# Substitutions in a minibinder against a DUF4314 protein

The target was a DUF4314 domain-containing protein from a Rhodocyclaceae bacterium, possibly a single domain of it: MTDRAVDTRGHAVAVGDRIRILDITPDPDMDEDELEMVRFMIGSECEVDRIDEGGLVWVSMWWSCGDGTATSCAGLSSGQFERV

The starting design was a 94-residue minibinder: SMVMEAIERARRYIESLYAKGKIDERFAKILLGILDELEKEESISERQARFIYLTTKLMLKEYIKENGPKALSKEDKEEILDMLKEVLERLVNQ

The site on the target combined a hydrophobic patch (M37, F40, M61, W62 and W63), an acidic stretch (D31, D33, E34 and E36) and the end of a strand (S64 and C65, leading into G66). The binder's third helix lay across the patch and the acidic stretch, while its second helix met the strand. All structures and effects on binding described here were predicted from computer models, and none was measured.

## 1. Candidate R47M/L54A

Binder R47 had rested against target F40 and hydrogen-bonded to its backbone and to S44, while binder L54 had touched target E36, M37 and F40. Computed binding fell sharply, and the binder could not be placed reliably. Lost hydrogen bonds and reduced hydrophobic packing may both have contributed.

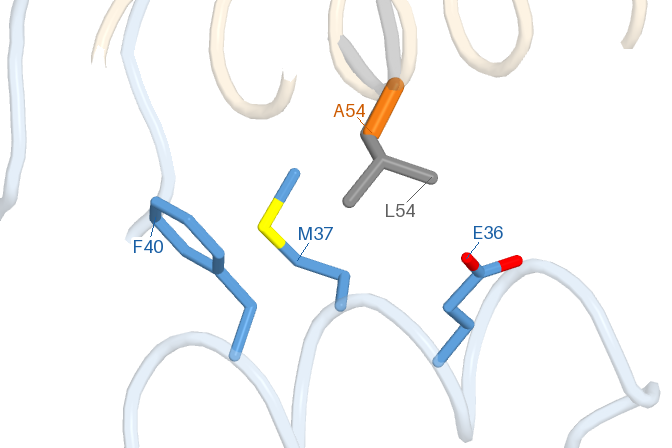
L54A is laid onto the earlier design's pose, with the old side chain gray, the new one orange and target E36, M37 and F40 blue. Here and below, any dashes link polar atoms that lie close in one sampled model; some don't hold up in repeat predictions, and the text doesn't count them.

## 2. Candidate L54R/L58Q

Both binder leucines had lain along the target's helix, L54 against E36, M37 and F40, and L58 against D33, E34 and M37. The pair was predicted to be very harmful. No dependable complex emerged, perhaps because polar side chains make poor cover for target M37, even with acids nearby.

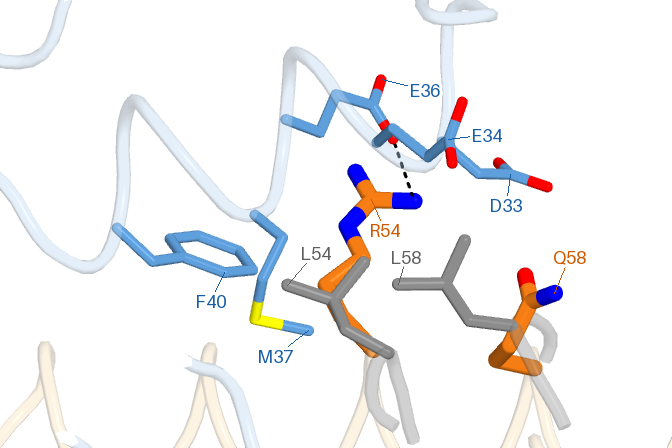
L54R/L58Q is shown with target D33, E34, E36, M37 and F40.

## 3. Candidate E37S/L54I

Binder E37 had touched target C65, and binder L54 had sat against target E36, M37 and F40. Predicted binding was essentially unchanged, and the starting design was retained. The serine only grazed the target's strand, the isoleucine kept the leucine's partners, and binder K57 gained a salt bridge to target E36. A hydrophobic residue of equal size apparently sufficed at position 54.

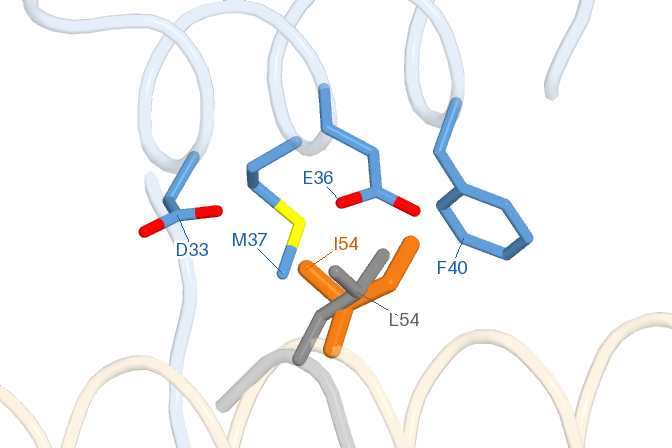
L54I is shown with target D33, E36, M37 and F40.

## 4. Candidate R50T/L54V

Binder R50 had formed a salt bridge with target E36 and touched F40, and binder L54 had contacted both of those residues and target M37. This was a far poorer predicted binder, with no reliable placement. Valine may have been too short to fill the leucine's space, although this pair alone could not separate the two substitutions.

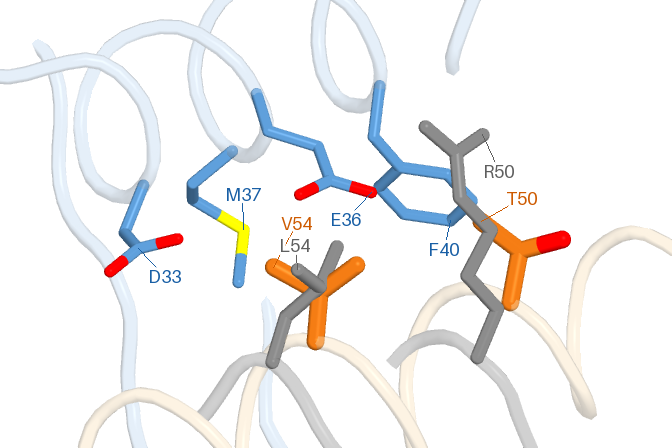
R50T/L54V appears beside target D33, E36, M37 and F40.

## 5. Candidate E37N/K57E

Binder E37 had leaned on target C65, and binder K57 had made a salt bridge with target D33. Computed binding went down. The asparagine hydrogen-bonded to the backbone of target S64, but the new glutamate sat near target D33 and E36, and binder K61 stopped packing against D33. Repulsion from the acidic stretch was a likely cause.

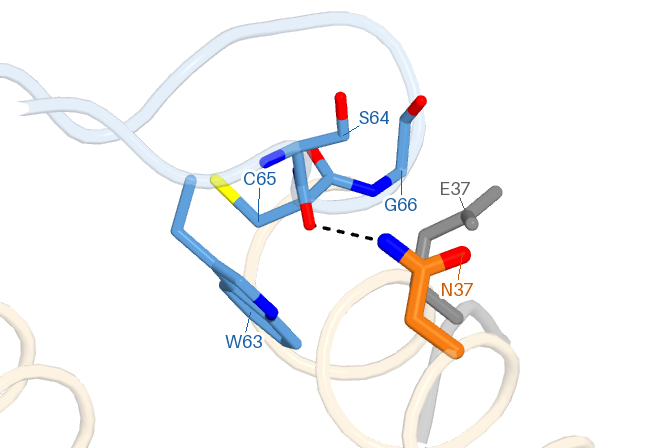
E37N is shown with target W63, S64, C65 and G66.

## 6. Candidate I80V

Binder I80, in the fourth helix, had no lasting contact with the target. Shortening it was predicted to be harmless but brought no gain, so the change was not kept. Valine also stayed off the interface, which probably explained the result.

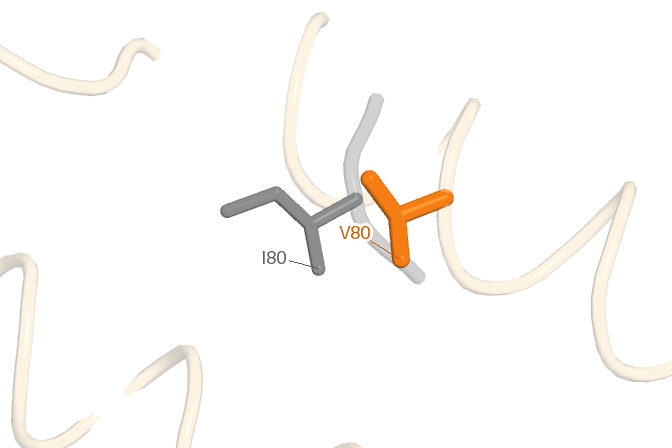
I80V is shown with no target residue near enough to draw.

## 7. Candidate F51M/L54H

Binder F51 had nestled among target M37, F40, M61, W62 and W63, with binder L54 next to it on target E36, M37 and F40. The substitutions were predicted to diminish binding greatly. The model gave no trustworthy complex. Exchanging a broad ring for a flexible chain, and a leucine for a more polar ring, plausibly spoiled the fit to the hydrophobic patch.

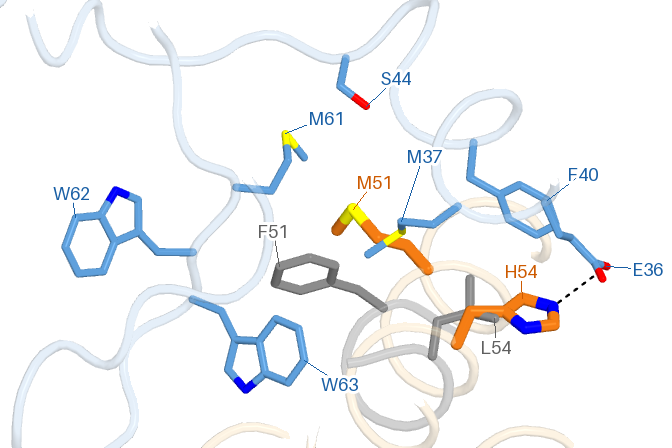
F51M/L54H appears among target residues including M37, F40, M61, W62 and W63.

## 8. Candidate F51I/L58R

Binder F51 had covered the hydrophobic patch, and binder L58 had touched target D33, E34 and M37. Computed binding dropped steeply, leaving the binder's position uncertain. Isoleucine may have lacked the ring's reach, and arginine may have fitted badly beside target M37.

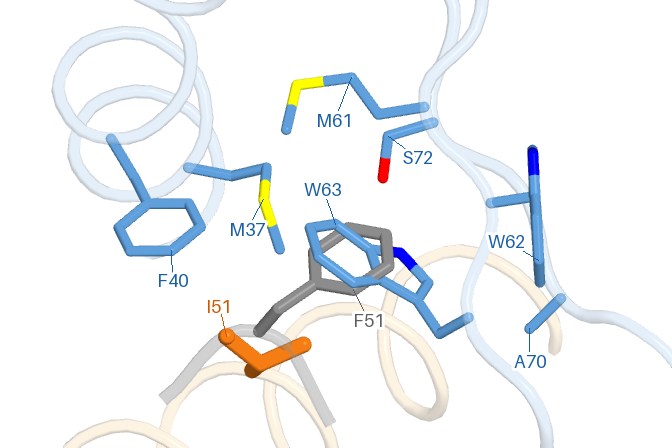
F51I is shown with target M37, F40, M61, W62, W63, A70 and S72.

## 9. Candidate L38Y/R50L

Binder L38 had made no steady target contact, whereas binder R50 had paired with target E36 and rested on F40. The predicted effect was neutral, and neither substitution was carried forward. The tyrosine reached target W63 and the backbone of S64, and the leucine still touched target F40. Binder K57 picked up a salt bridge to target E36, while binder E37 lost target C65. Gains and losses may have cancelled.

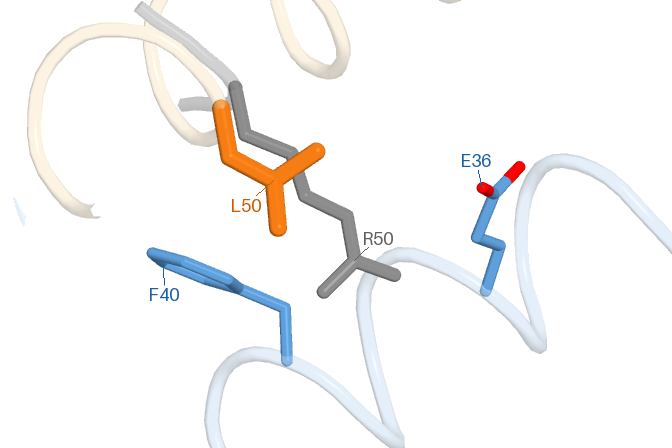
R50L appears beside target E36 and F40.

## 10. Candidate L58H

Binder L58 had packed against target D33, E34 and M37. This single substitution made a much poorer predicted binder. Histidine held no steady contact with the target, and binder K61 no longer packed against target D33. The leucine therefore seemed to be an important anchor for this end of the helix.

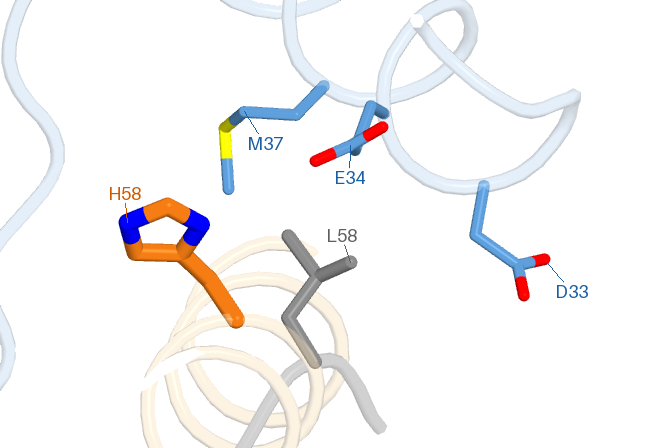
L58H is shown with target D33, E34 and M37.

## 11. Candidate F51D/L58M

Binder F51 had contacted target M37, F40 and M61 through W63, and binder L58 had met target D33, E34 and M37. The combination was predicted to be severely harmful and yielded no reliable arrangement. Burying a carboxylate among hydrophobic residues is costly, making aspartate the likelier culprit, though methionine was not tested alone.

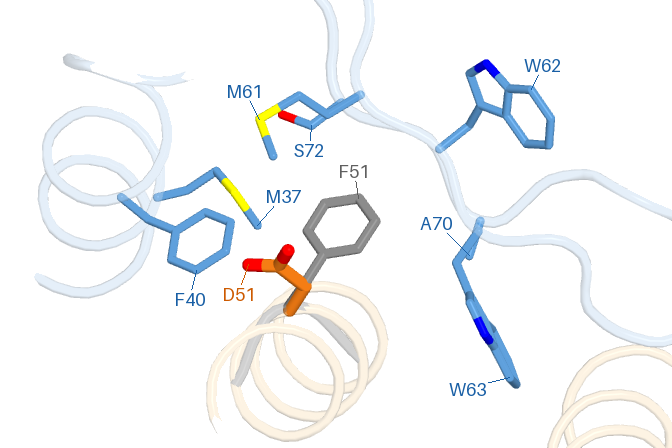
F51D is laid onto the earlier design's pose, near target residues including M37, F40 and W63.

## 12. Candidate D24N/R50T

Binder D24 lay in a loop without steady target contact, and binder R50 had engaged target E36 and F40. Computed binding went up, and this became the best design so far. The asparagine stayed off the interface, the threonine kept contact with target F40, and binder K57 formed a salt bridge with target E36.

As in candidate 9, the lysine seemed able to stand in for the missing arginine, but the gain could not be assigned to either substitution alone. The result also pointed to L54V as the more probable problem in candidate 4.

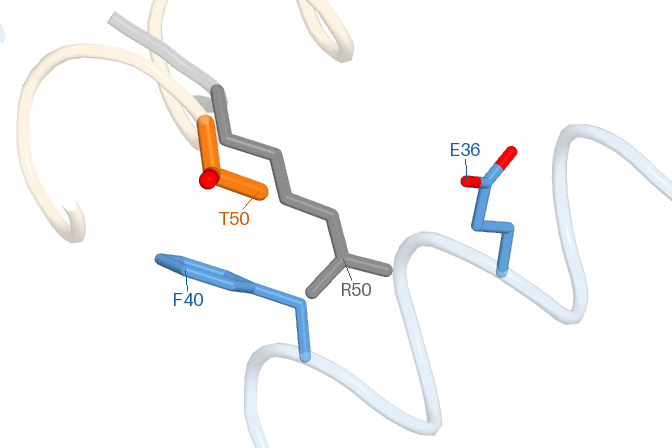
R50T appears beside target E36 and F40.

## 13. Candidate K70E

Binder K70, another loop residue, had no persistent partner on the target. Reversing its charge was predicted to boost binding, and K70E joined D24N/R50T in the best design so far. The glutamate had no steady partner either, so contacts did not explain the gain.

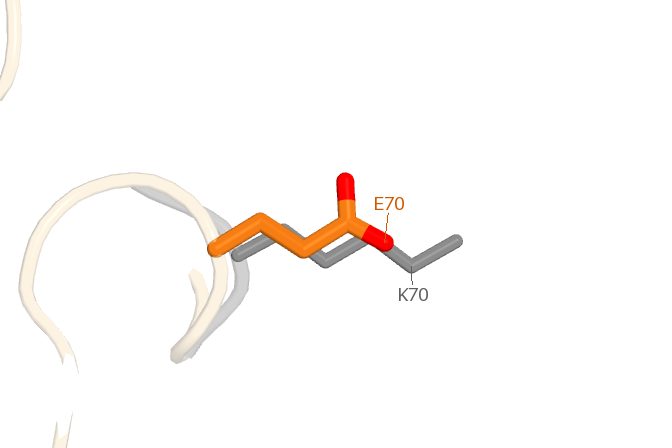
K70E is shown with no target residue within drawing distance.

## 14. Candidate I34M/K61L

In the best design so far, binder I34 touched target W63, and binder K61 formed salt bridges with target D31 and D33. The candidate was a poorer predicted binder. Methionine reached target W63 and C65, while leucine lay against target D33 with no charge to offer. Losing the salt bridges probably outweighed any added packing.

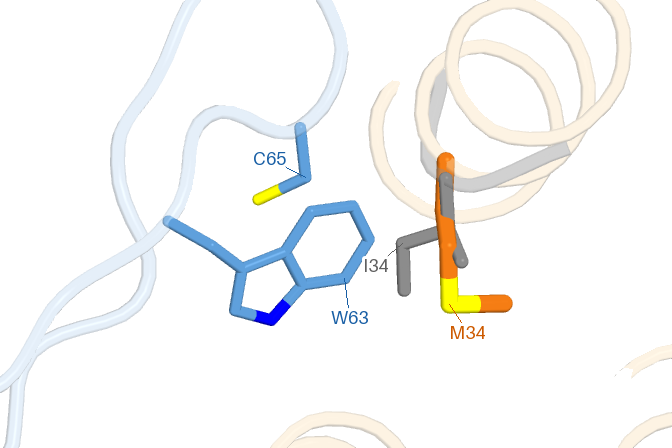
I34M is shown with target W63 and C65.

## 15. Candidate F51V/L54H

Binder F51 had spanned the hydrophobic patch, sharing target M37 and F40 with binder L54. Predicted binding fell far below that of the best design so far, and no clear placement was found. As in candidate 7, a smaller side chain at 51 with histidine at 54 probably left the patch poorly covered.

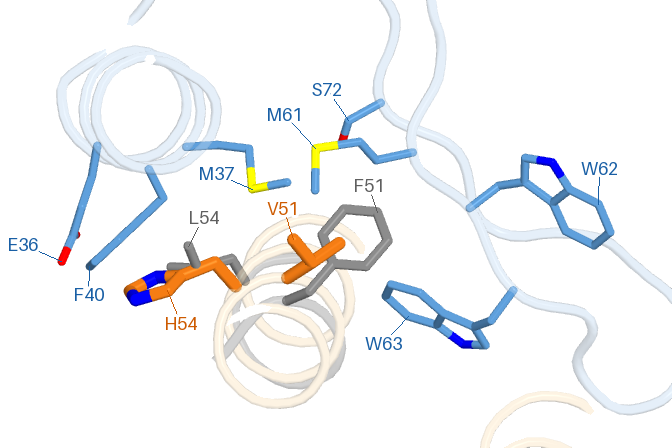
F51V/L54H appears among target residues including E36, M37, F40 and W63.

## 16. Candidate I52L/L72A

Binder I52 had rested on target W63, while binder L72 sat in a loop with no steady target contact. Together the substitutions were predicted to diminish binding. The new leucine still touched target W63, but binder I34 no longer did. Packing around the tryptophan may have shifted, or the alanine may have loosened the binder's own fold.

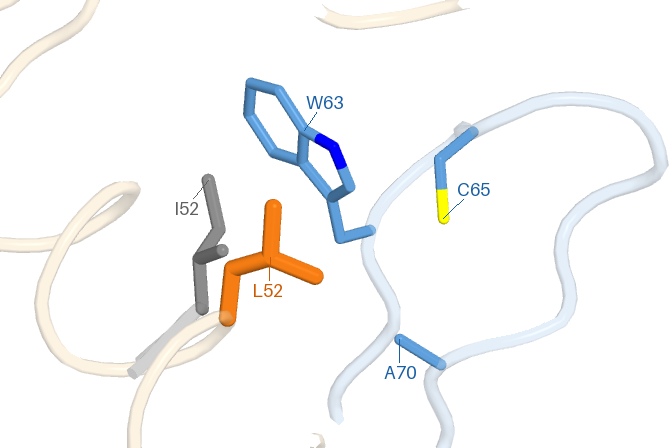
I52L is shown with target W63, C65 and A70.

## 17. Candidate G33V/L54D

Binder G33 had shared a backbone hydrogen bond with target G66, and binder L54 had touched target E36, M37 and F40. Computed binding went down sharply, with no dependable model of the complex. Aspartate would have brought a negative charge to a partly hydrophobic spot beside target E36, and valine may have crowded the backbone contact.

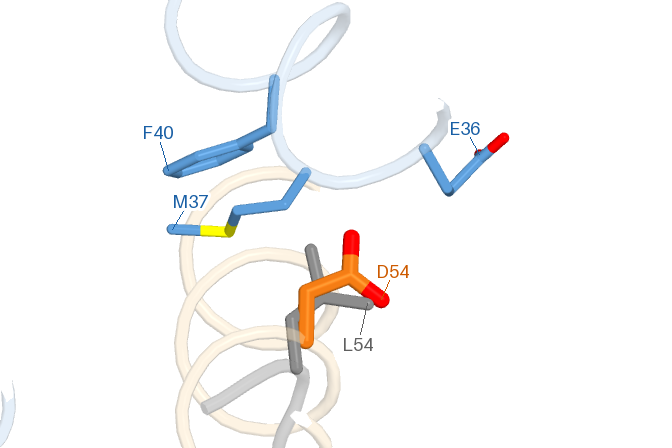
L54D appears beside target E36, M37 and F40.

## 18. Candidate I34E/R47I

Binder I34 had touched target W63, and binder R47 had lain against target F40, hydrogen-bonding to its backbone and to S44. This pair was predicted to be harmful. The glutamate contacted target W63 and C65, the isoleucine met target F40 without the hydrogen bonds, and binder E37 lost target G66. Either the missing bonds or the charge beside the tryptophan could have been responsible.

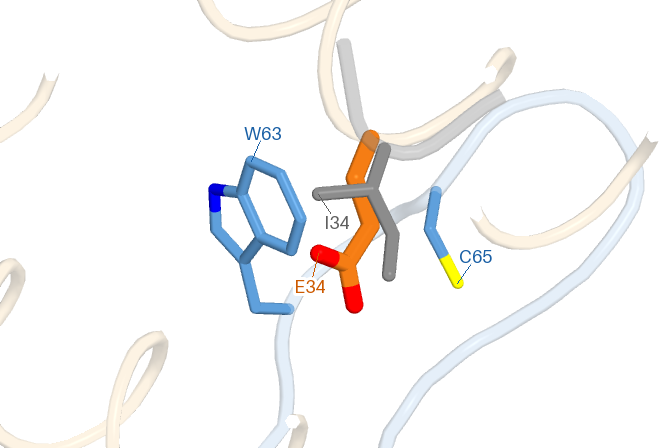
I34E is shown with target W63 and C65.

## 19. Candidate E62D/D76S

Neither binder E62, in the third helix, nor binder D76, in the fourth, had steadily touched the target. The result was a better predicted binder, and both substitutions were kept. The new residues also made no steady contact, and binder K61 lost its salt bridge to target D33, so the interface offered no explanation.

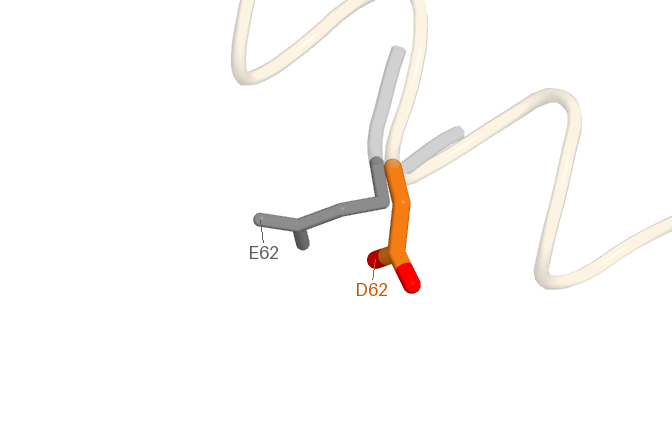
E62D is shown with no target residue close enough to include.

## The best design and what the target favored

Candidate 19 was the best design overall, carrying D24N/R50T/E62D/K70E/D76S, and was a far better predicted binder than the start.

Its sequence was: SMVMEAIERARRYIESLYAKGKINERFAKILLGILDELEKEESISERQATFIYLTTKLMLKDYIKENGPEALSKESKEEILDMLKEVLERLVNQ

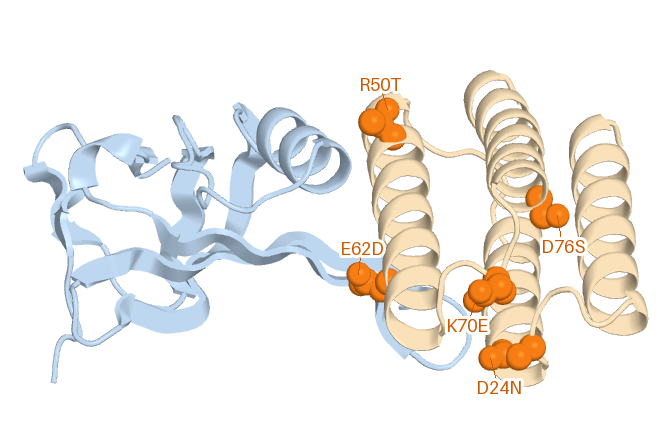
The final complex is shown with the target pale blue, the binder pale orange and side chains that differ from the start as orange spheres.

Of the retained substitutions, only R50T touched the target, and the others were not explained by contacts. In the final model, binder T55 also hydrogen-bonded to target W63, and both T55 and M59 of the binder touched target A70, though neither position was varied.

Above all, the predictions favored a hydrophobic face on the binder's third helix: phenylalanine at 51 for the patch around target M37, F40 and W63, leucine or isoleucine at 54, and leucine at 58. Every candidate with a smaller, polar or charged residue on this face had far lower computed binding, although only position 58 was tested alone.

Around that face, the predictions favored binder lysines at 57 and 61 opposite the target's acids, arginine at 47 for hydrogen bonds to target F40 and S44, and isoleucines at 34 and 52 against target W63, all inferred from paired substitutions. Binder position 50 accepted threonine or leucine against target F40 and did not appear to need a charge. The changes to avoid, by these predictions, were shrinking the hydrophobic face or making it polar, removing the flanking lysines or R47, and pointing a negative charge at the target's acidic stretch.